Scientist: The target is a DUF448 domain-containing protein from Solirubrobacterales: MVVVARSPIRTCVGCRSTHPQNQLVRLAAHEGHVVPDPARALPGRGAYVCGAACLEQAVKRRALPRAFRQKVAIPVDLVESIG

The starting nanobody, numbered sequentially along its chain, is: QVQLQESGGGLVQPGGSLRLSCAASGFTFNKSAMYWVRQAPEKGLEWVSTILGSGRSIYYKDSVKGRFTVSRDNAKNTLYLQMNSLKPEDAAQYYCARIGDSSPYELYRGQGTQVTVSS

Here is the predicted structure of the unmutated complex.
Amino acid sequence: MVVVARSPIRTCVGCRSTHPQNQLVRLAAHEGHVVPDPARALPGRGAYVCGAACLEQAVKRRALPRAFRQKVAIPVDLVESIG
Amino acid sequence: QVQLQESGGGLVQPGGSLRLSCAASGFTFNKSAMYWVRQAPEKGLEWVSTILGSGRSIYYKDSVKGRFTVSRDNAKNTLYLQMNSLKPEDAAQYYCARIGDSSPYELYRGQGTQVTVSS
Repeated sequence: MVVVARSPIRTCVGCRSTHPQNQLVRLAAHEGHVVPDPARALPGRGAYVCGAACLEQAVKRRALPRAFRQKVAIPVDLVESIG
Repeated sequence: QVQLQESGGGLVQPGGSLRLSCAASGFTFNKSAMYWVRQAPEKGLEWVSTILGSGRSIYYKDSVKGRFTVSRDNAKNTLYLQMNSLKPEDAAQYYCARIGDSSPYELYRGQGTQVTVSS
């Protein structure tokens, strides 16, 4: 029997597919700004993306304010900064 | 190959200052969010600061805001952390880190540099 540690399943806000959490980049809202949170250290609601392409899709589709249930600022260099 | 090398740690008195550096290579530094994280003995990894690729977007853990300043020099592929008004609770091994550019998305960090604050 192989026993492996399992990550929670999360939905990518860009492409809407589901993946184990460790296959996604966590984003957090910090002081009204969307920031990458790869250490999963920031409190509050997270949003998850498969990578830079899905983050770009999420920004274009305005999915991040919906995911965080608040107005958020999207740094202009956020997409470039995760990959 | 990704390499991150921290330096500048040492022993300081409470209220003192240190400036940490992180030399980076093996990736496109100016397009990577960079992180300072720290770990005290028998504690988990604690986020300290984030600076996005251009250097324009900067975020701090509340307990260090106003005392620590992160910066980057994209021409020199170097990340900095200026630490002022150091407290005993700031003593830790400090690491610069980046998120990997493919799944699984984990932090890459260097070997770290020790900051010790003596009473």

Colleague: Every structure and effect we discuss rests on a computed prediction of the interface, not on measurement.

Scientist: What happens with lysine in place of Arg56 in the binder's CDR2 and valine in place of Leu107 in CDR3?

Colleague: Predicted binding is reduced, so we keep the starting design. Position 56 only grazes the target either way. Leu107 rests against target Pro38 and Ala39, contacts the shorter valine loses here, and binder Tyr59 loses its hydrogen bond to target His33. Either edit could be responsible.

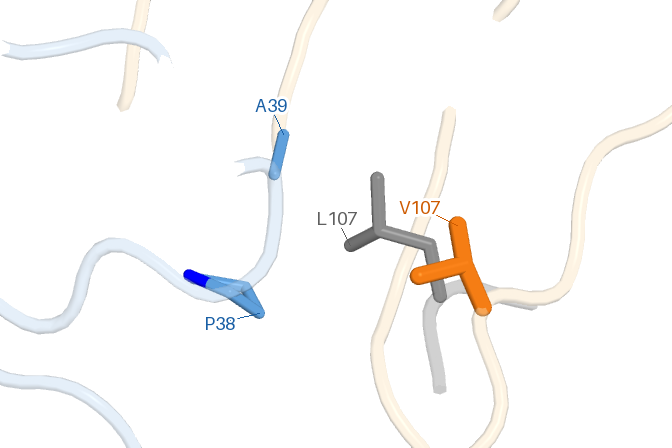
Valine in place of Leu107 near target Pro38 and Ala39, with the old side chain gray, the new orange and target residues blue. Throughout, dashed lines are the polar contacts of just the one model drawn; the text follows the consensus of the predictions, so the two can differ.

Scientist: And serine in place of Gly53, in CDR2?

Colleague: Predicted affinity is higher, making this mutant the current lead. Glycine offers only a backbone hydrogen bond to target Ser81. Serine keeps that, adds another to target Asp77, and both touches and hydrogen-bonds to Glu80 and Ser81. Its small hydroxyl group seems to suit this polar patch. Binder Lys31 also meets target Glu80, although binder Tyr60 loses its backbone bond to target His30.

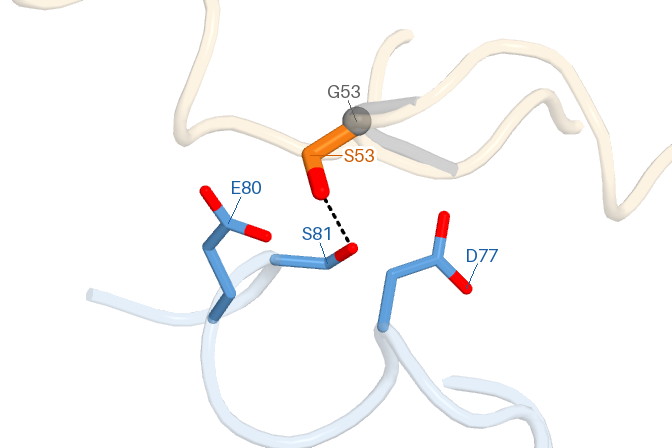
Serine in place of Gly53, with target Asp77, Glu80 and Ser81.

Scientist: What about glutamate in place of Ser57, in the same loop?

Colleague: Predicted binding is sharply reduced. In the current lead, Ser57 hydrogen-bonds to target Asp77, whereas glutamate lies against target Pro75. Swapping a hydrogen-bond donor for a negative charge near aspartate is probably unfavorable.

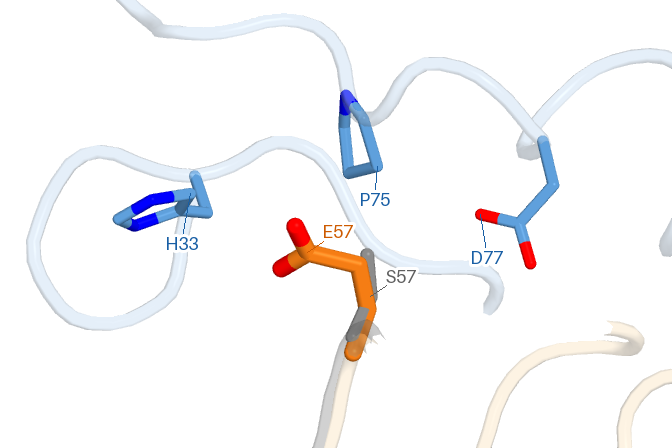
Glutamate in place of Ser57, with target His33, Pro75 and Asp77.

Scientist: Phenylalanine in place of Leu52 in CDR2, with leucine in place of Ser103 in CDR3?

Colleague: This mutant is expected to be a much weaker binder. Leu52 nestles among target Pro36, Pro75, Asp77, Leu78 and Ser81, while Ser103 touches target Gln23. An aromatic ring may crowd the leucine's site, but the mutant cannot be placed reliably, so its contacts are unknown.

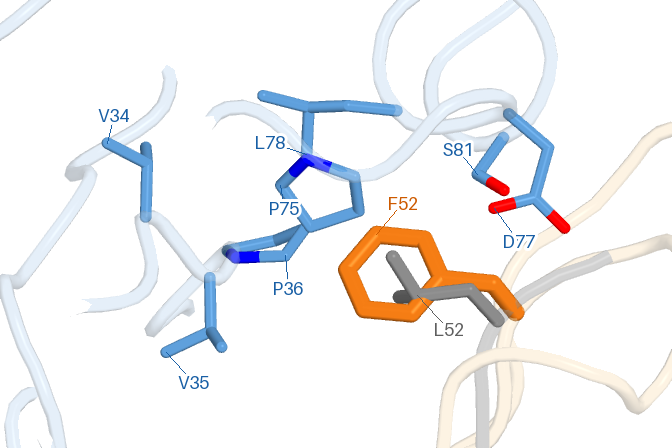
Phenylalanine in place of Leu52, with target residues including Pro36, Pro75 and Leu78.

Scientist: Suppose we combine glycine in place of Ser53, lysine in place of Arg56 and arginine in place of Ser103?

Colleague: Predicted affinity is far lower. Glycine retains only the backbone bond to target Ser81, lysine skims target Asp77, and position 103 shifts from target Gln23 to Cys50. Undoing the helpful serine likely explains part of the drop.

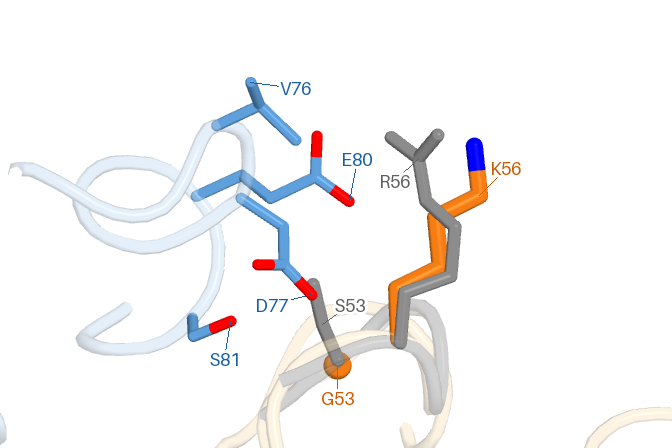
Glycine in place of Ser53 and lysine in place of Arg56, with target Val76, Asp77, Glu80 and Ser81.

Scientist: How about threonine in place of Ser53 and alanine in place of Arg56?

Colleague: The pair is predicted to be very harmful, and no dependable binding arrangement emerges. Threonine keeps a hydroxyl, but its extra methyl may fit poorly beside target Glu80 and Ser81. Arg56 hardly reaches the target, though its removal could still contribute.

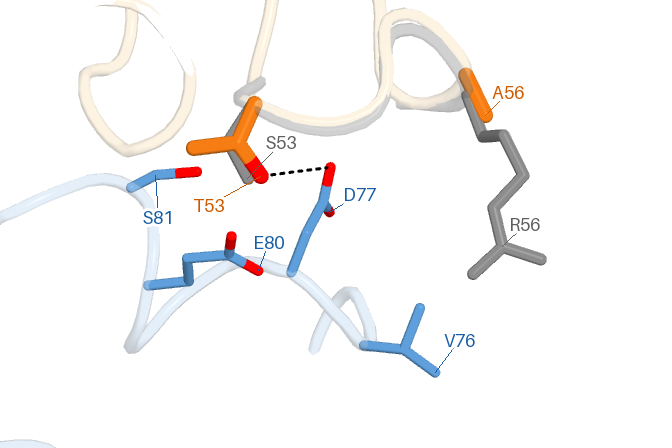
Threonine in place of Ser53 and alanine in place of Arg56, with target Val76, Asp77, Glu80 and Ser81.

Scientist: In CDR1, what does methionine in place of Tyr35 do?

Colleague: Predicted binding is essentially unchanged, and tyrosine stays. Both side chains lean on target Pro38, suggesting that nonpolar contact is enough here, with or without a ring.

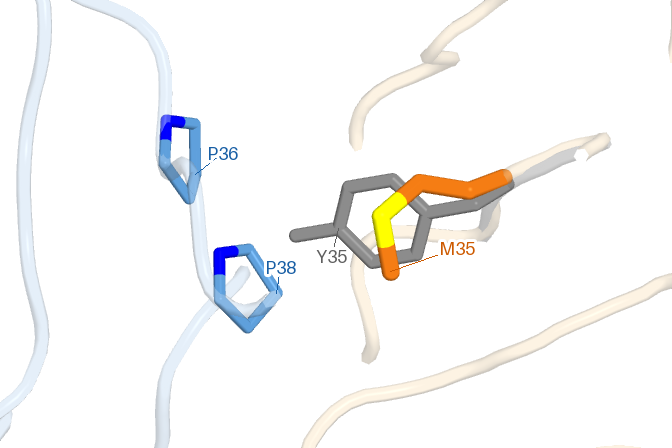
Methionine in place of Tyr35, with target Pro36 and Pro38.

Scientist: Back in CDR2, leucine in place of Ser57 and phenylalanine in place of Tyr59?

Colleague: Predicted affinity is much lower. Leucine touches target His33 and Pro75, and phenylalanine preserves the ring's contacts with target His30, His33 and Val35. However, both hydroxyls disappear, along with hydrogen bonds to target Asp77 and His33, and binder Leu52 loses some packing. The added nonpolar contact apparently cannot compensate.

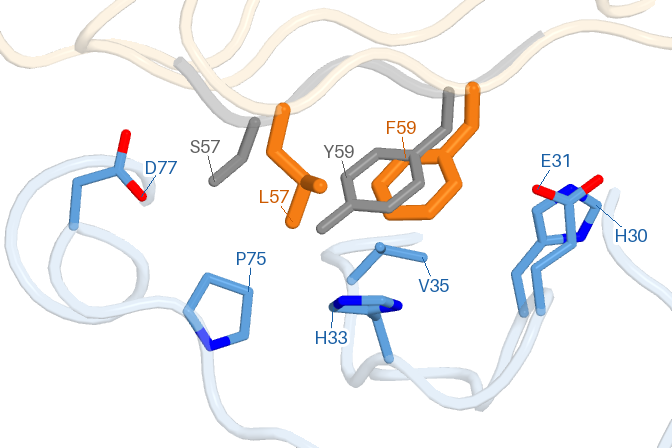
Leucine in place of Ser57 and phenylalanine in place of Tyr59, with target residues including His33, Pro75 and Asp77.

Scientist: In CDR3, asparagine in place of Asp101 and proline in place of Ser103?

Colleague: Predicted binding is improved, and both edits join the current lead. Asp101 has no stable contact, while asparagine just brushes target Gly83. Proline touches target Gln23 as serine does. These contacts explain little; a stiffer loop or the removal of a charge might help.

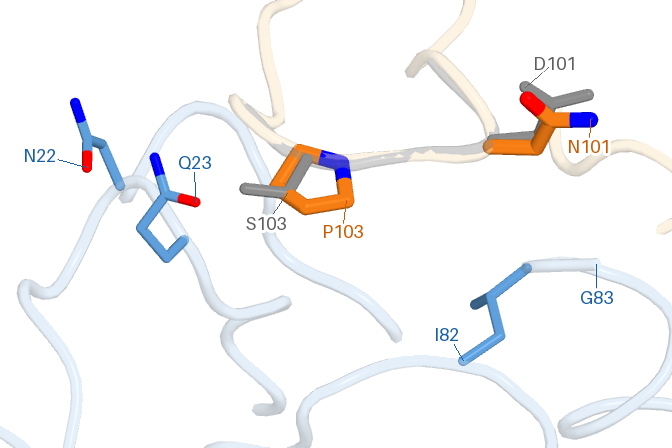
Asparagine in place of Asp101 and proline in place of Ser103, with target Asn22, Gln23, Ile82 and Gly83.

Scientist: What of histidine in place of Arg56, plus glutamate in place of Ile99 and threonine in place of Gly100 in CDR3?

Colleague: Predicted affinity is far higher, so this becomes the current lead. Glutamate sits against target Pro38 just as isoleucine does, and neither His56 nor Thr100 holds a lasting target contact. Binder Pro104 now meets target Asn22, while framework Trp47 leaves target Ala41. CDR3 may settle differently, but the contacts do not account for so large a gain or single out an edit.

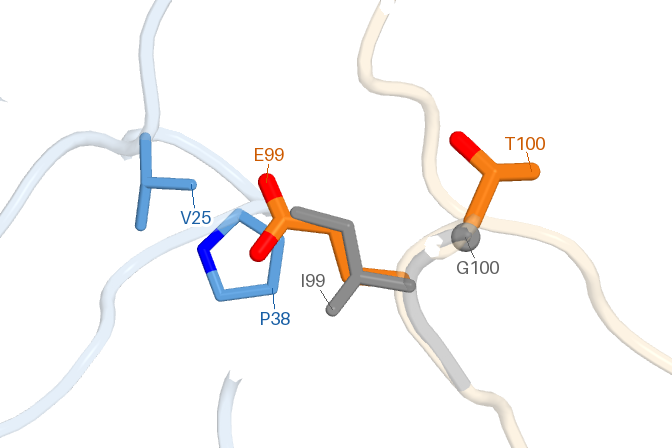
Glutamate in place of Ile99 and threonine in place of Gly100, with target Val25 and Pro38.

Scientist: And alanine in place of Ser32, in CDR1?

Colleague: That edit is predicted to be harmless, but is not carried forward. Either residue only grazes target Ser81, so this hydroxyl seems dispensable.

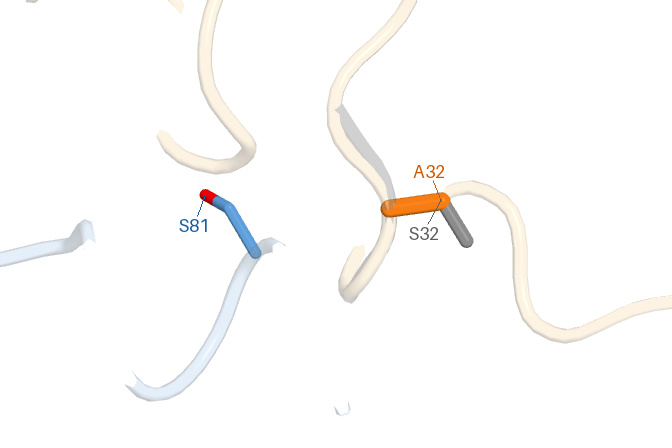
Alanine in place of Ser32, with target Ser81.

Scientist: Valine in place of Tyr59, together with leucine in place of Glu99?

Colleague: Predicted binding is about unchanged, and the current lead stands. Valine gives up target His33, keeps His30 and Val35, and gains Leu42. Leucine reaches target Val25 as well as Pro38. Binder Ser57 loses its bond to target Asp77, but binder Asp62 no longer sits near the like-charged target Glu31. Gains and losses may cancel.

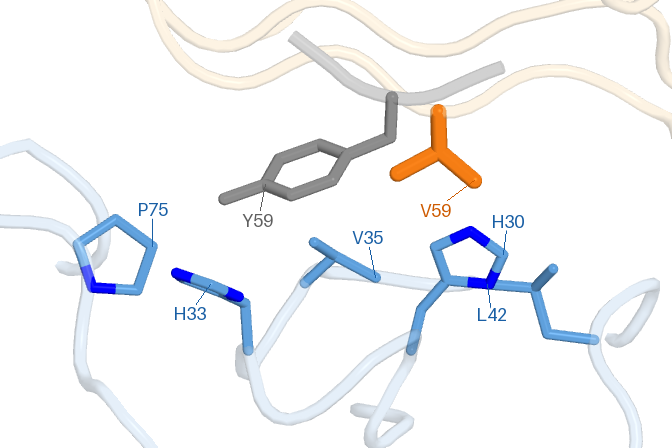
Valine in place of Tyr59, with target His30, His33, Val35, Leu42 and Pro75.

Scientist: What follows from threonine in place of Ala33 in CDR1, histidine in place of Ser53 and tyrosine in place of Pro103?

Colleague: Predicted binding is greatly reduced. Binder Ala33 and Ser53 normally sit against target Ser81, with Ala33 bonded backbone to backbone, so larger residues may not fit. Without a trustworthy model of this complex, the cause remains uncertain.

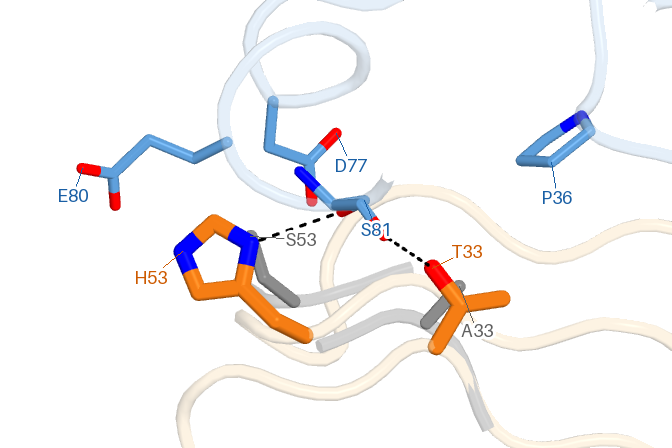
Threonine in place of Ala33 and histidine in place of Ser53, with target Pro36, Asp77, Glu80 and Ser81.

Scientist: Glutamate in place of Leu52 and glutamine in place of Glu99?

Colleague: Together they are predicted to be strongly harmful. Glutamine still touches target Pro38. Glu52 gains a hydrogen bond to target Ser81 but loses the packing against Pro36, Pro75 and Leu78. A charge probably suits that largely nonpolar patch poorly.

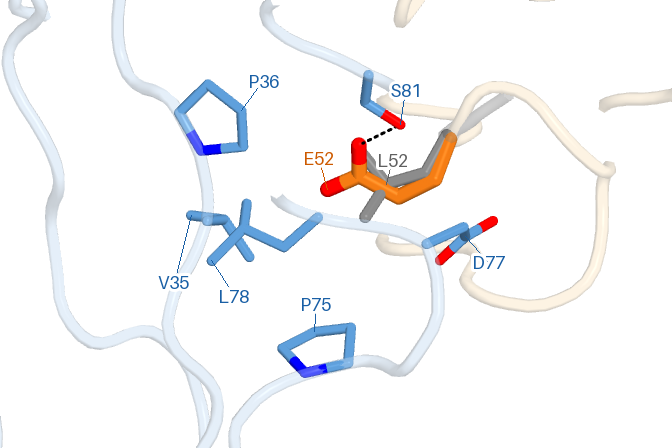
Glutamate in place of Leu52, with target residues including Pro36, Pro75, Leu78 and Ser81.

Scientist: How about isoleucine in place of Leu52 and phenylalanine in place of Leu107?

Colleague: The mutant is expected to be a far weaker binder. Phenylalanine maintains contact with target Pro38 and Ala39, but isoleucine loses target Pro75 and Ser81. Backbone bonds from binder Ala33 to target Ser81 and binder Ser53 to target Asp77 also vanish. Isoleucine's branching near the backbone may disturb the fit, though neither edit is tested alone.

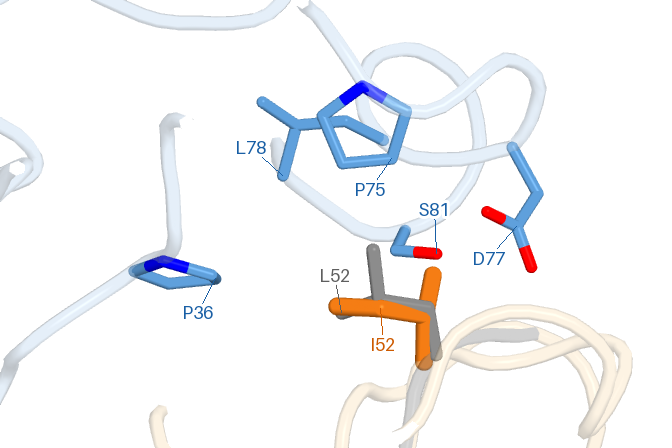
Isoleucine in place of Leu52, with target Pro36, Pro75, Asp77, Leu78 and Ser81.

Scientist: And glycine in place of Ser53, isoleucine in place of Glu99 and valine in place of Leu107?

Colleague: Predicted affinity is much lower. Positions 99 and 107 keep their target partners, while glycine loses target Asp77 and Glu80, and binder Lys31 also parts from Glu80. The missing serine is again a likely contributor.

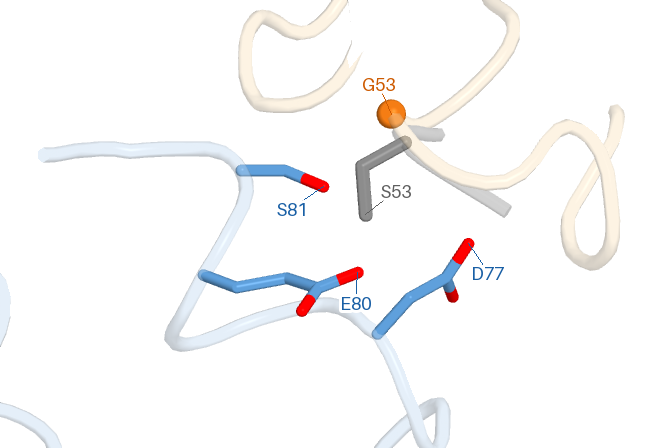
Glycine in place of Ser53, with target Asp77, Glu80 and Ser81.

Scientist: Which design comes out best overall?

Colleague: The one carrying Ser53, His56, Glu99, Thr100, Asn101 and Pro103. Its interface is confidently modelled, and its predicted affinity is far higher than the starting design's: QVQLQESGGGLVQPGGSLRLSCAASGFTFNKSAMYWVRQAPEKGLEWVSTILSSGHSIYYKDSVKGRFTVSRDNAKNTLYLQMNSLKPEDAAQYYCARETNSPPYELYRGQGTQVTVSS

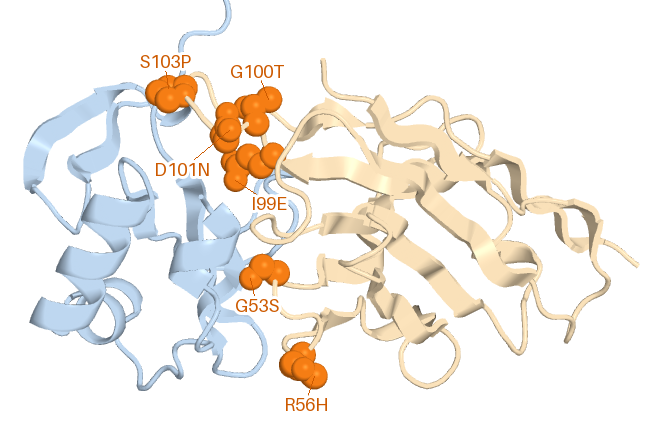
The final complex, with the target pale blue, the binder pale orange and side chains that differ from the start as orange spheres.

Scientist: So what does this target want from a binder?

Colleague: The predictions favor a closely fitted CDR2: leucine at 52 against target Pro36, Pro75 and Leu78, and small hydrogen-bonding serines at 53, 54 and 57 along the patch formed by target Asp77, Glu80 and Ser81. Binder Ala33 and Tyr105 supply backbone bonds to target Ser81 and Asn22, and framework Lys65 forms a salt bridge with target Glu31.

They also favor Asn101 with Pro103, and His56 with Glu99 and Thr100, though only as groups. Binder positions 32 and 35 tolerate the alternatives tried, as do 59 and 99 when changed together. The predictions argue against glutamate at 57 and, from combined edits, against reshaping or charging Leu52, enlarging Ser53 or returning it to glycine, and removing both hydroxyls at 57 and 59.